# Antibody substitutions against a DUF4180 protein

The surface covered by the antibody was largely helical: a stretch of aliphatic and polar side chains ending near a tyrosine, a second stretch bearing a lysine and another tyrosine, and some adjoining loop and strand. It belonged to a DUF4180 domain-containing protein from Eubacteriales, and the binder was an antibody Fv.

Target sequence: MNIVNNERQPVAVIDPATRFLSVQDILDAMVTAQYSNNCGGLVIYSESLGEAFFDLRSGYAGEVLQKFSNYDMKLAVIGDFGHCKSRSLRDFVRECNRGNRVFFKPSLEAGLQALAVL

Starting design: VH: EVQLVQSGAEVKKPGESLKISCKGSGYTYTSDLIGWVRQMPGKGLEWMGIILISYGNARYSPSFQGQVTISADKSISTAYLQWSSLKASDTAMYYCARIVLRASGGDEIIWGQGTMVTVSS VL: DIQMTQSPSTLSASVGDRVTITCRASQSKTSYVAWYQQRPGKAPKLLIYKASTLASGVPSRFSGSGSGTEFTLTISSLQPDDFATYYCQHFKLRRGTMTFGQGTKVEIK

The predicted pose of the binder on its target:
Amino acid sequence: MNIVNNERQPVAVIDPATRFLSVQDILDAMVTAQYSNNCGGLVIYSESLGEAFFDLRSGYAGEVLQKFSNYDMKLAVIGDFGHCKSRSLRDFVRECNRGNRVFFKPSLEAGLQALAVL
Amino acid sequence: EVQLVQSGAEVKKPGESLKISCKGSGYTYTSDLIGWVRQMPGKGLEWMGIILISYGNARYSPSFQGQVTISADKSISTAYLQWSSLKASDTAMYYCARIVLRASGGDEIIWGQGTMVTVSS
Amino acid sequence: DIQMTQSPSTLSASVGDRVTITCRASQSKTSYVAWYQQRPGKAPKLLIYKASTLASGVPSRFSGSGSGTEFTLTISSLQPDDFATYYCQHFKLRRGTMTFGQGTKVEIK
Repeated sequence: MNIVNNERQPVAVIDPATRFLSVQDILDAMVTAQYSNNCGGLVIYSESLGEAFFDLRSGYAGEVLQKFSNYDMKLAVIGDFGHCKSRSLRDFVRECNRGNRVFFKPSLEAGLQALAVL
Repeated sequence: EVQLVQSGAEVKKPGESLKISCKGSGYTYTSDLIGWVRQMPGKGLEWMGIILISYGNARYSPSFQGQVTISADKSISTAYLQWSSLKASDTAMYYCARIVLRASGGDEIIWGQGTMVTVSS
Repeated sequence: DIQMTQSPSTLSASVGDRVTITCRASQSKTSYVAWYQQRPGKAPKLLIYKASTLASGVPSRFSGSGSGTEFTLTISSLQPDDFATYYCQHFKLRRGTMTFGQGTKVEIK
């Protein structure tokens, strides 16, 4: 992982070539970023995530978000969310982006800026 | 209930060194944090420090900074607590606790059975 | 760092009583809080984690609640097996820090 300072805190940026095969893999990355590098935020590219993360019925995204909330960690997911066909996914992305915990952004720069909030 | 396996009881003299161990069964992971807890006879639980096994970074309670060394061997999923020179006041029960962030279902905190350390002339 | 203060330090109750143990944090914020039972001569046993989540195998008479600065462990109907000392615990992953309350000894009449 690559550590980037966004003026407010260290942020861990995960290489887009990384593949998270399970929710547990994401939590392991969160622990490493937070404990080893004192990061307050994590950036994951959407291509690192499986389709189950974006299928809200799987519960994967919900579980990830719950864990990040429980451990006071922010998450930015980088990808093209303007082409979502699912209304439930679009509403979920919009609601997350209105909050202060998890963000879905089109670029690394936008993601890092979102993770600098509070 | 599955427990971490700690090394056996120790009887030591002041000035001797000691290294006790806490071995996890079955897996080694980046999210596997081991904490050490002291309990003096008849007293409460005191946090000594914590280590992330996969990276070997130990952090200490202020009361124990410089008093003990916490280390790990990732290859055998084992954490260690070590004294260079024991004191009689080190007589206590020592527990390890494993904190594992789980994606679902399982308990996140598991305790070892304890290691009694007795330091006397 | 966050300090955790438990009350009461000792509690006497009868079988069937509702028992409440309070743990107060020195700072107001969302925290990871766990509760443990320790019987004499035994390692601590996890009862509650994340303030209110019941650990596997723990009887439903145990419950946890609270947020901010005040957290409670409740035993809805005290049983003979509940004679033990109880500890609250706070953990913060980012700092790698942890604190325990002083403990509450529950004595059954």

All structures and binding outcomes here were computational predictions, and none was measured. Numbering runs sequentially along each chain, without a standard antibody scheme. Binder residues are marked VH or VL, and unmarked residues belong to the target. Each candidate was built on, and compared with, the working design, meaning the best one so far.

## 1. VH Tyr55→Trp and VL Arg94→Ala

This candidate came out behind in the prediction. In CDR-L3, VL Arg94 had hydrogen-bonded to Gln9 and Asn38, whereas alanine offered only a backbone bond to Gln34. In CDR-H2, the larger ring shifted from Thr32 to Ser36, and VH Glu108 also lost its salt bridge with Lys67. Losing the arginine's polar reach was a plausible cause, though the pair could not be separated.

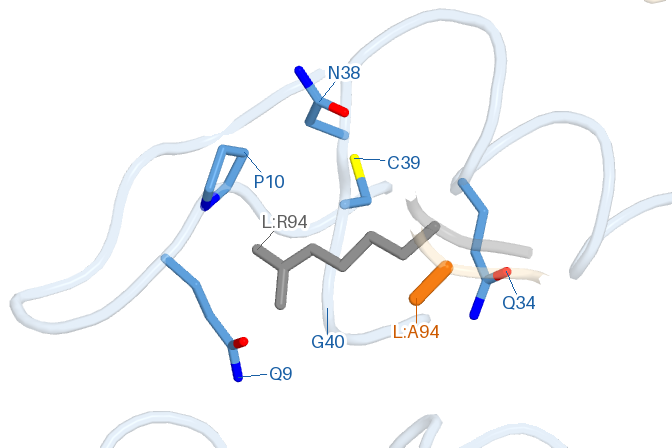
VL Arg94→Ala is shown with the old side chain in gray, the new one in orange, and target residues including Gln9, Gln34 and Asn38 in blue. These views use one predicted model apiece and draw its polar contacts as dashes; some don't hold up in repeat predictions, and the text doesn't count them.

## 2. VL Arg95→Gly

Predicted binding was stronger, and this became the working design. The CDR-L3 arginine had made no lasting contact, and glycine only grazed Gln34 and Tyr35. Elsewhere, VH Leu33 reached Val31, and VH Arg59 moved its hydrogen bond from the backbone of Tyr35 to that of Gln34. Glycine's small size and flexibility may have let the neighboring loops settle differently.

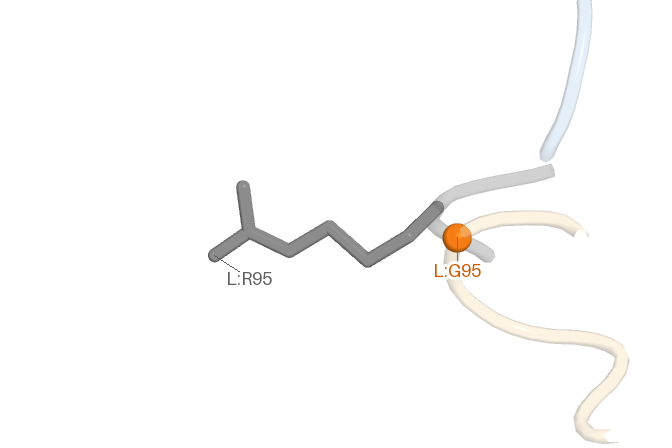
VL Arg95→Gly is shown with no target residue near enough to draw.

## 3. VL Ser31→Met and VL Gly95→Ile

The modelled interface deteriorated sharply. In CDR-L1, methionine lost the serine's faint touch on Asn70, while isoleucine in CDR-L3 found no steady partner. VL Leu93 also lost its backbone bond to Tyr35. Both substitutions added bulk without adding contact, and the branched isoleucine may have restricted its loop.

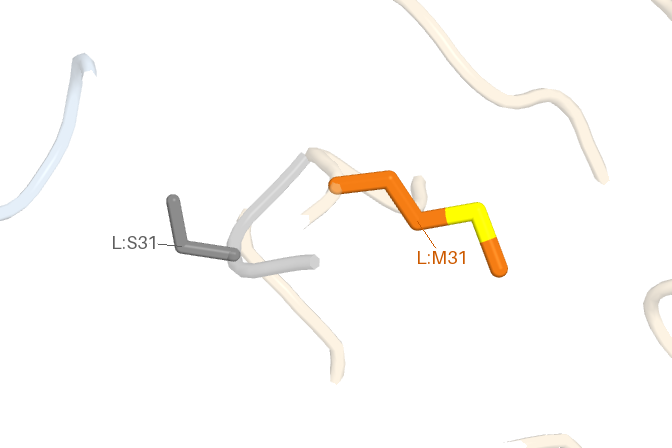
VL Ser31→Met is shown with the old binder laid onto the new pose and no target residue within drawing range.

## 4. VL Arg94→Ser

By the model, this candidate was far less likely to bind. In the working design, the arginine hydrogen-bonded to Gln9, Gln34 and the backbone of Asp72, and lay against Met73. Serine merely brushed Gln34 and Asn38. With this position changed alone, the result suggested that a short hydroxyl could not replace a long side chain donating hydrogen bonds in several directions.

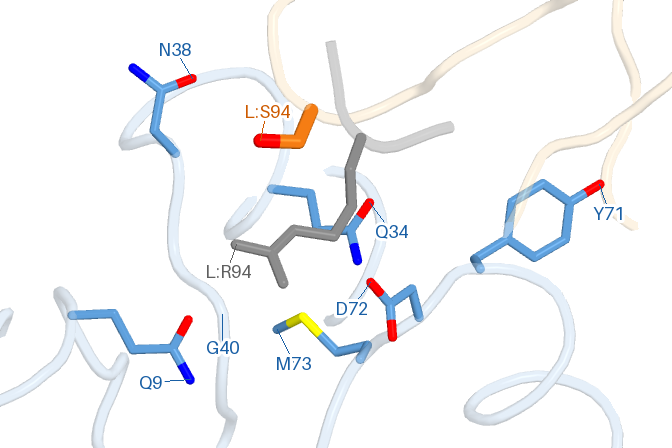
VL Arg94→Ser is shown beside Gln9, Gln34, Asn38, Asp72 and Met73.

## 5. VH Arg59→Thr and VL Leu93→Met

Together, these were expected to hurt considerably. VH Arg59, in CDR-H2, had bonded to the Gln34 backbone and rested against Tyr35, and threonine reached neither. Methionine in CDR-L3 kept the leucine's contacts with Tyr35 and Tyr71 and added Gln34, but neighboring VL Arg94 lost its hold on Gln34. Either substitution could have been responsible.

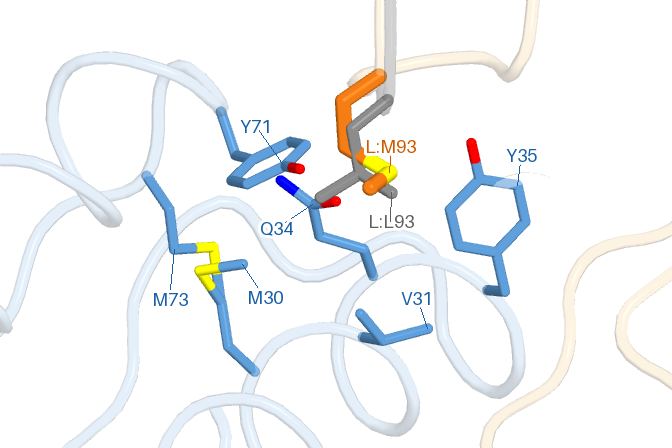
VL Leu93→Met is shown among Val31, Gln34, Tyr35 and Tyr71.

## 6. VH Ala58→Pro and VL Gly95→Arg

Predicted binding was much weaker. Neither alanine nor proline at this CDR-H2 position held the target, and the restored arginine only skimmed Tyr35. Next door, VL Arg94 lost its bond to Gln34 and its packing against Asp72 and Met73. That fitted a preference for glycine at VL 95, although proline could also have strained the VH backbone.

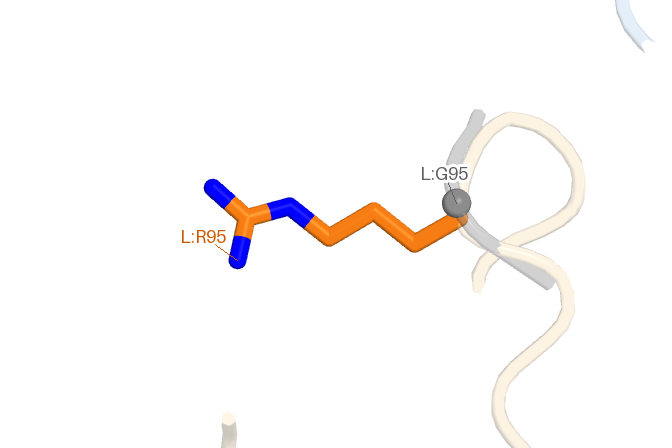
VL Gly95→Arg is shown with no target residue close enough to appear.

## 7. VH Ser31→Arg

This substitution was expected to hurt. The CDR-H1 serine had hydrogen-bonded to Asp28 and nestled against both Asp28 and Val31. Arginine stayed against Asp28, but lost the bond and the valine contact. Despite the opposite charges, no salt bridge appeared, perhaps because the side chain was too long for so close a partner.

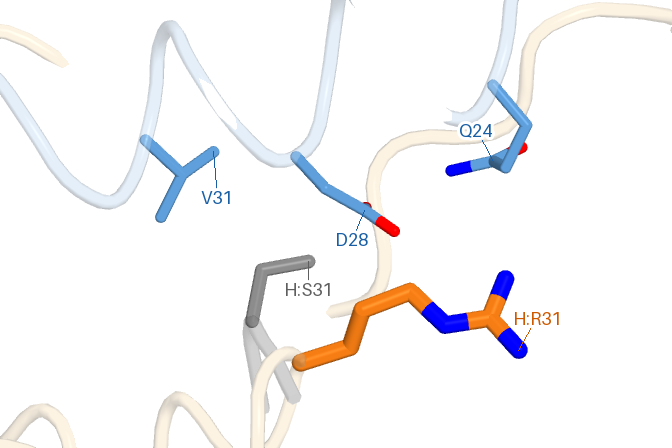
VH Ser31→Arg is shown near Gln24, Asp28 and Val31.

## 8. VL Phe91→Tyr and VL Arg94→Lys

The prediction put this CDR-L3 pair far behind. Tyrosine lost the phenylalanine's marginal contact with Tyr35. Lysine lay against Asn38 but reproduced none of the arginine's hydrogen bonds. Positive charge alone was apparently insufficient, which pointed toward the guanidinium group, though the tyrosine may have shared the blame.

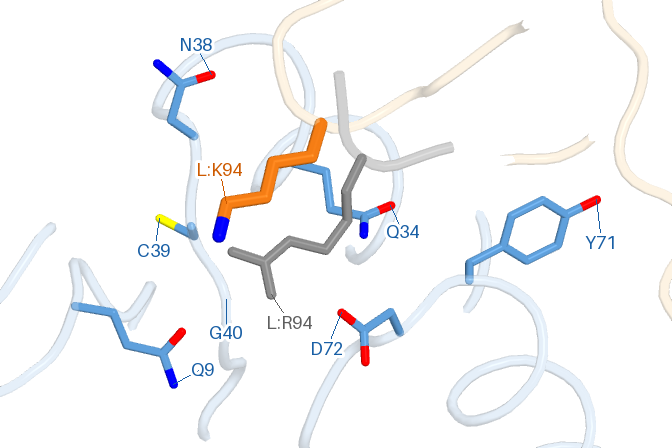
VL Arg94→Lys is shown with Gln9, Gln34, Asn38 and Asp72.

## 9. VH Ser31→Ile and VL Tyr32→Phe

The modelled interface deteriorated. Isoleucine preserved the packing against Asp28 and Val31 but had no hydroxyl to offer the aspartate. In CDR-L1, tyrosine had leaned on Asn70 and Tyr71, while phenylalanine scarcely reached Tyr71. The missing Asp28 bond echoed candidate 7, although both substitutions gave something up.

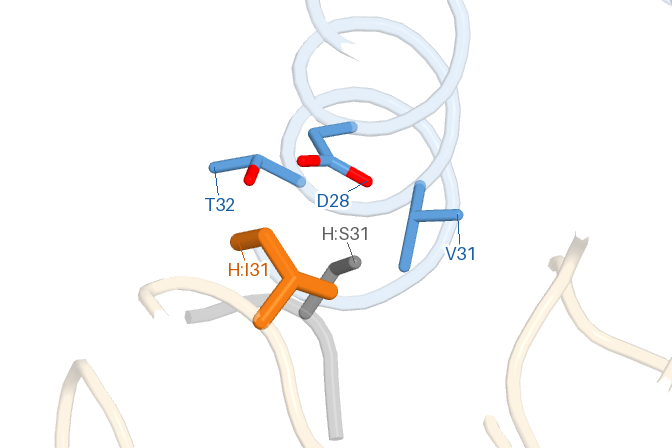
VH Ser31→Ile is shown next to Asp28, Val31 and Thr32.

## 10. VH Leu33→Met and VH Arg102→Tyr

Binding was predicted to be much weaker. In CDR-H1, methionine kept the leucine's contact with Val31 but let go of Tyr35. In CDR-H3, tyrosine retained the backbone bond to Lys67, so its ring added no evident contact. Poorer coverage of Tyr35 may have mattered, but the contacts did not clearly explain so large a drop.

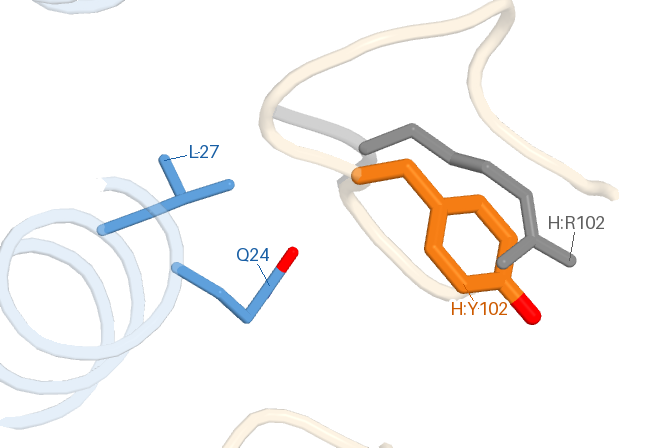
VH Arg102→Tyr is shown near Gln24 and Leu27.

## 11. VH Leu101→Phe and VL Tyr32→Leu

This candidate came out ahead in the prediction and became the working design. In CDR-H3, phenylalanine kept the backbone bond to Gln24 and the packing against Tyr71, and extended onto Leu27 and Val31. The VL leucine still met Tyr71 but gave up Asn70, while VH Ile50 and VH Asn57 regained backbone bonds to Tyr35. The broader ring seemed well suited to the hydrophobic patch between the helices, but neither substitution was tested alone.

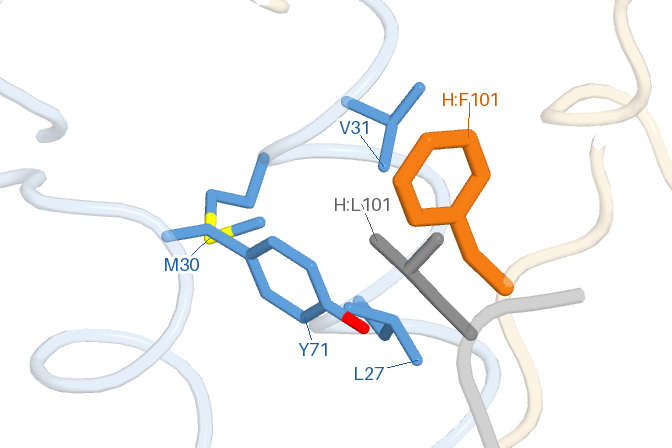
VH Leu101→Phe is shown among Leu27, Met30, Val31 and Tyr71.

## 12. VH Asn57→Ala

The model made binding far less likely. This CDR-H2 asparagine had lain against Tyr35 and hydrogen-bonded to Ser36, and alanine kept only the backbone bond to Tyr35. VH Tyr55 shifted from Thr32 toward those residues, apparently without compensating. The amide side chain probably helped secure this end of the helix.

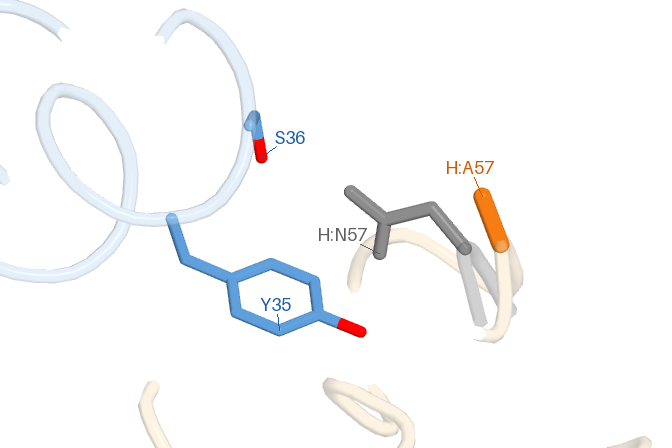
VH Asn57→Ala is shown beside Tyr35 and Ser36.

## 13. VH Tyr29→Phe

Removing this CDR-H1 hydroxyl weakened predicted binding. Tyrosine had rested against Gln24, whereas phenylalanine made no steady contact, and VH Phe101 slipped off Leu27. Lys67 gained a salt bridge with VH Glu108 but also came near the like charge of VL Lys50. The polar tip may have helped seat the ring beside the glutamine.

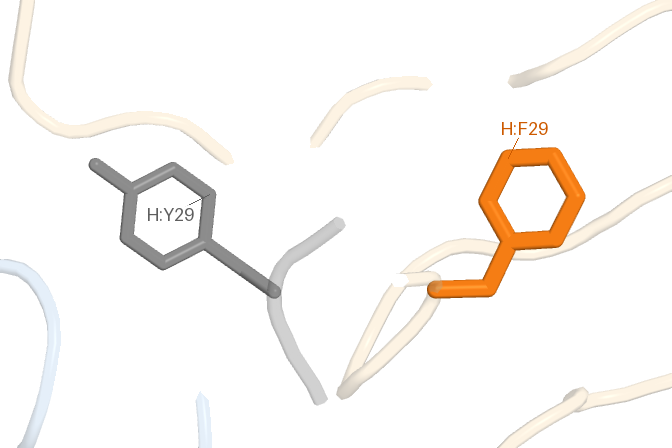
VH Tyr29→Phe is shown with the old binder overlaid on the new pose and no target residue near enough to draw.

## 14. VH Ile51→Pro

The modelled interface deteriorated badly. Both residues only grazed Tyr35, but nearby in CDR-H2, VH Asn57 lost its backbone bond and its packing against that tyrosine. The effect was probably indirect, with proline disturbing the backbone that presented the loop.

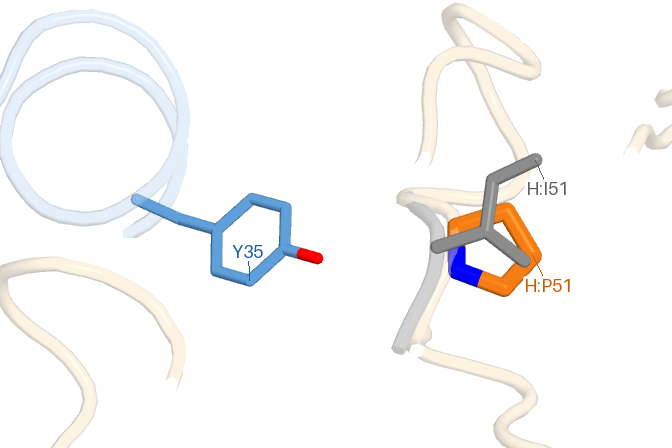
VH Ile51→Pro is shown with Tyr35.

## 15. VH Ile51→His

Histidine left the candidate far behind in the prediction. Contact with Tyr35 remained marginal, yet VH Asn57 again stopped packing there, and VH Phe101 lost Leu27. Taken with the proline result, this suggested that isoleucine supported the loop in a way neither a rigid residue nor a polar ring could.

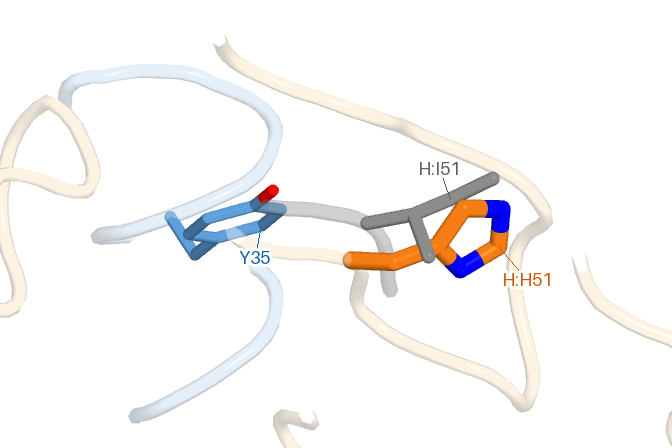
VH Ile51→His is shown alongside Tyr35.

## 16. VH Arg102→Trp and VL Leu32→Arg

Predicted binding was weaker. Tryptophan preserved the backbone bond to Lys67, while the VL arginine stayed against Tyr71 and added a bond to the Asn70 backbone. However, VH Phe101 lost Leu27 and VL Thr30 lost Asp72. The new polar contact apparently did not repay the lost packing, and either substitution could have caused the shift.

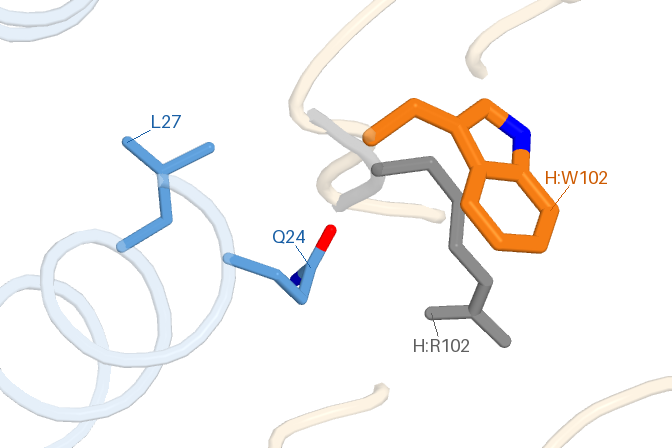
VH Arg102→Trp is shown near Gln24 and Leu27.

## The resulting design and the target's preferences

The best design overall was candidate 11, which carried VL Arg95→Gly, VH Leu101→Phe and VL Tyr32→Leu. It came out far ahead of the start in the prediction, with a confidently modelled interface.

Final design: VH: EVQLVQSGAEVKKPGESLKISCKGSGYTYTSDLIGWVRQMPGKGLEWMGIILISYGNARYSPSFQGQVTISADKSISTAYLQWSSLKASDTAMYYCARIVFRASGGDEIIWGQGTMVTVSS VL: DIQMTQSPSTLSASVGDRVTITCRASQSKTSLVAWYQQRPGKAPKLLIYKASTLASGVPSRFSGSGSGTEFTLTISSLQPDDFATYYCQHFKLRGGTMTFGQGTKVEIK

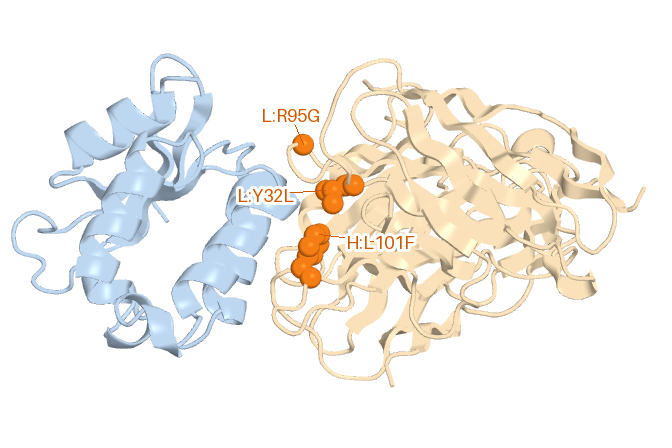
The whole final complex is shown with the target in pale blue, the binder in pale orange, and side chains differing from the start as orange spheres.

The predictions favored hydrophobic coverage of Leu27, Val31 and Tyr71, supplied by phenylalanine at VH 101 with leucine at VL 32, a combination supported only as a pair. Tyr35 was enclosed by VH Leu33 and CDR-H2, including VH Asn57 and VH Arg59.

Around those contacts, the model preferred specific polar groups: arginine at VL 94 for Gln9 and the Gln34–Asn38 region, asparagine at VH 57 for Ser36, serine at VH 31 for Asp28, and tyrosine at VH 29 beside Gln24. It also favored glycine at VL 95 and isoleucine at VH 51, probably for loop shape.

The changes to avoid, by these predictions, were shortening VL Arg94 or VH Asn57, enlarging VH Ser31 or VL Gly95, and putting proline or histidine at VH 51. Aromatic residues at VH 102, tried only alongside other substitutions, showed no predicted benefit.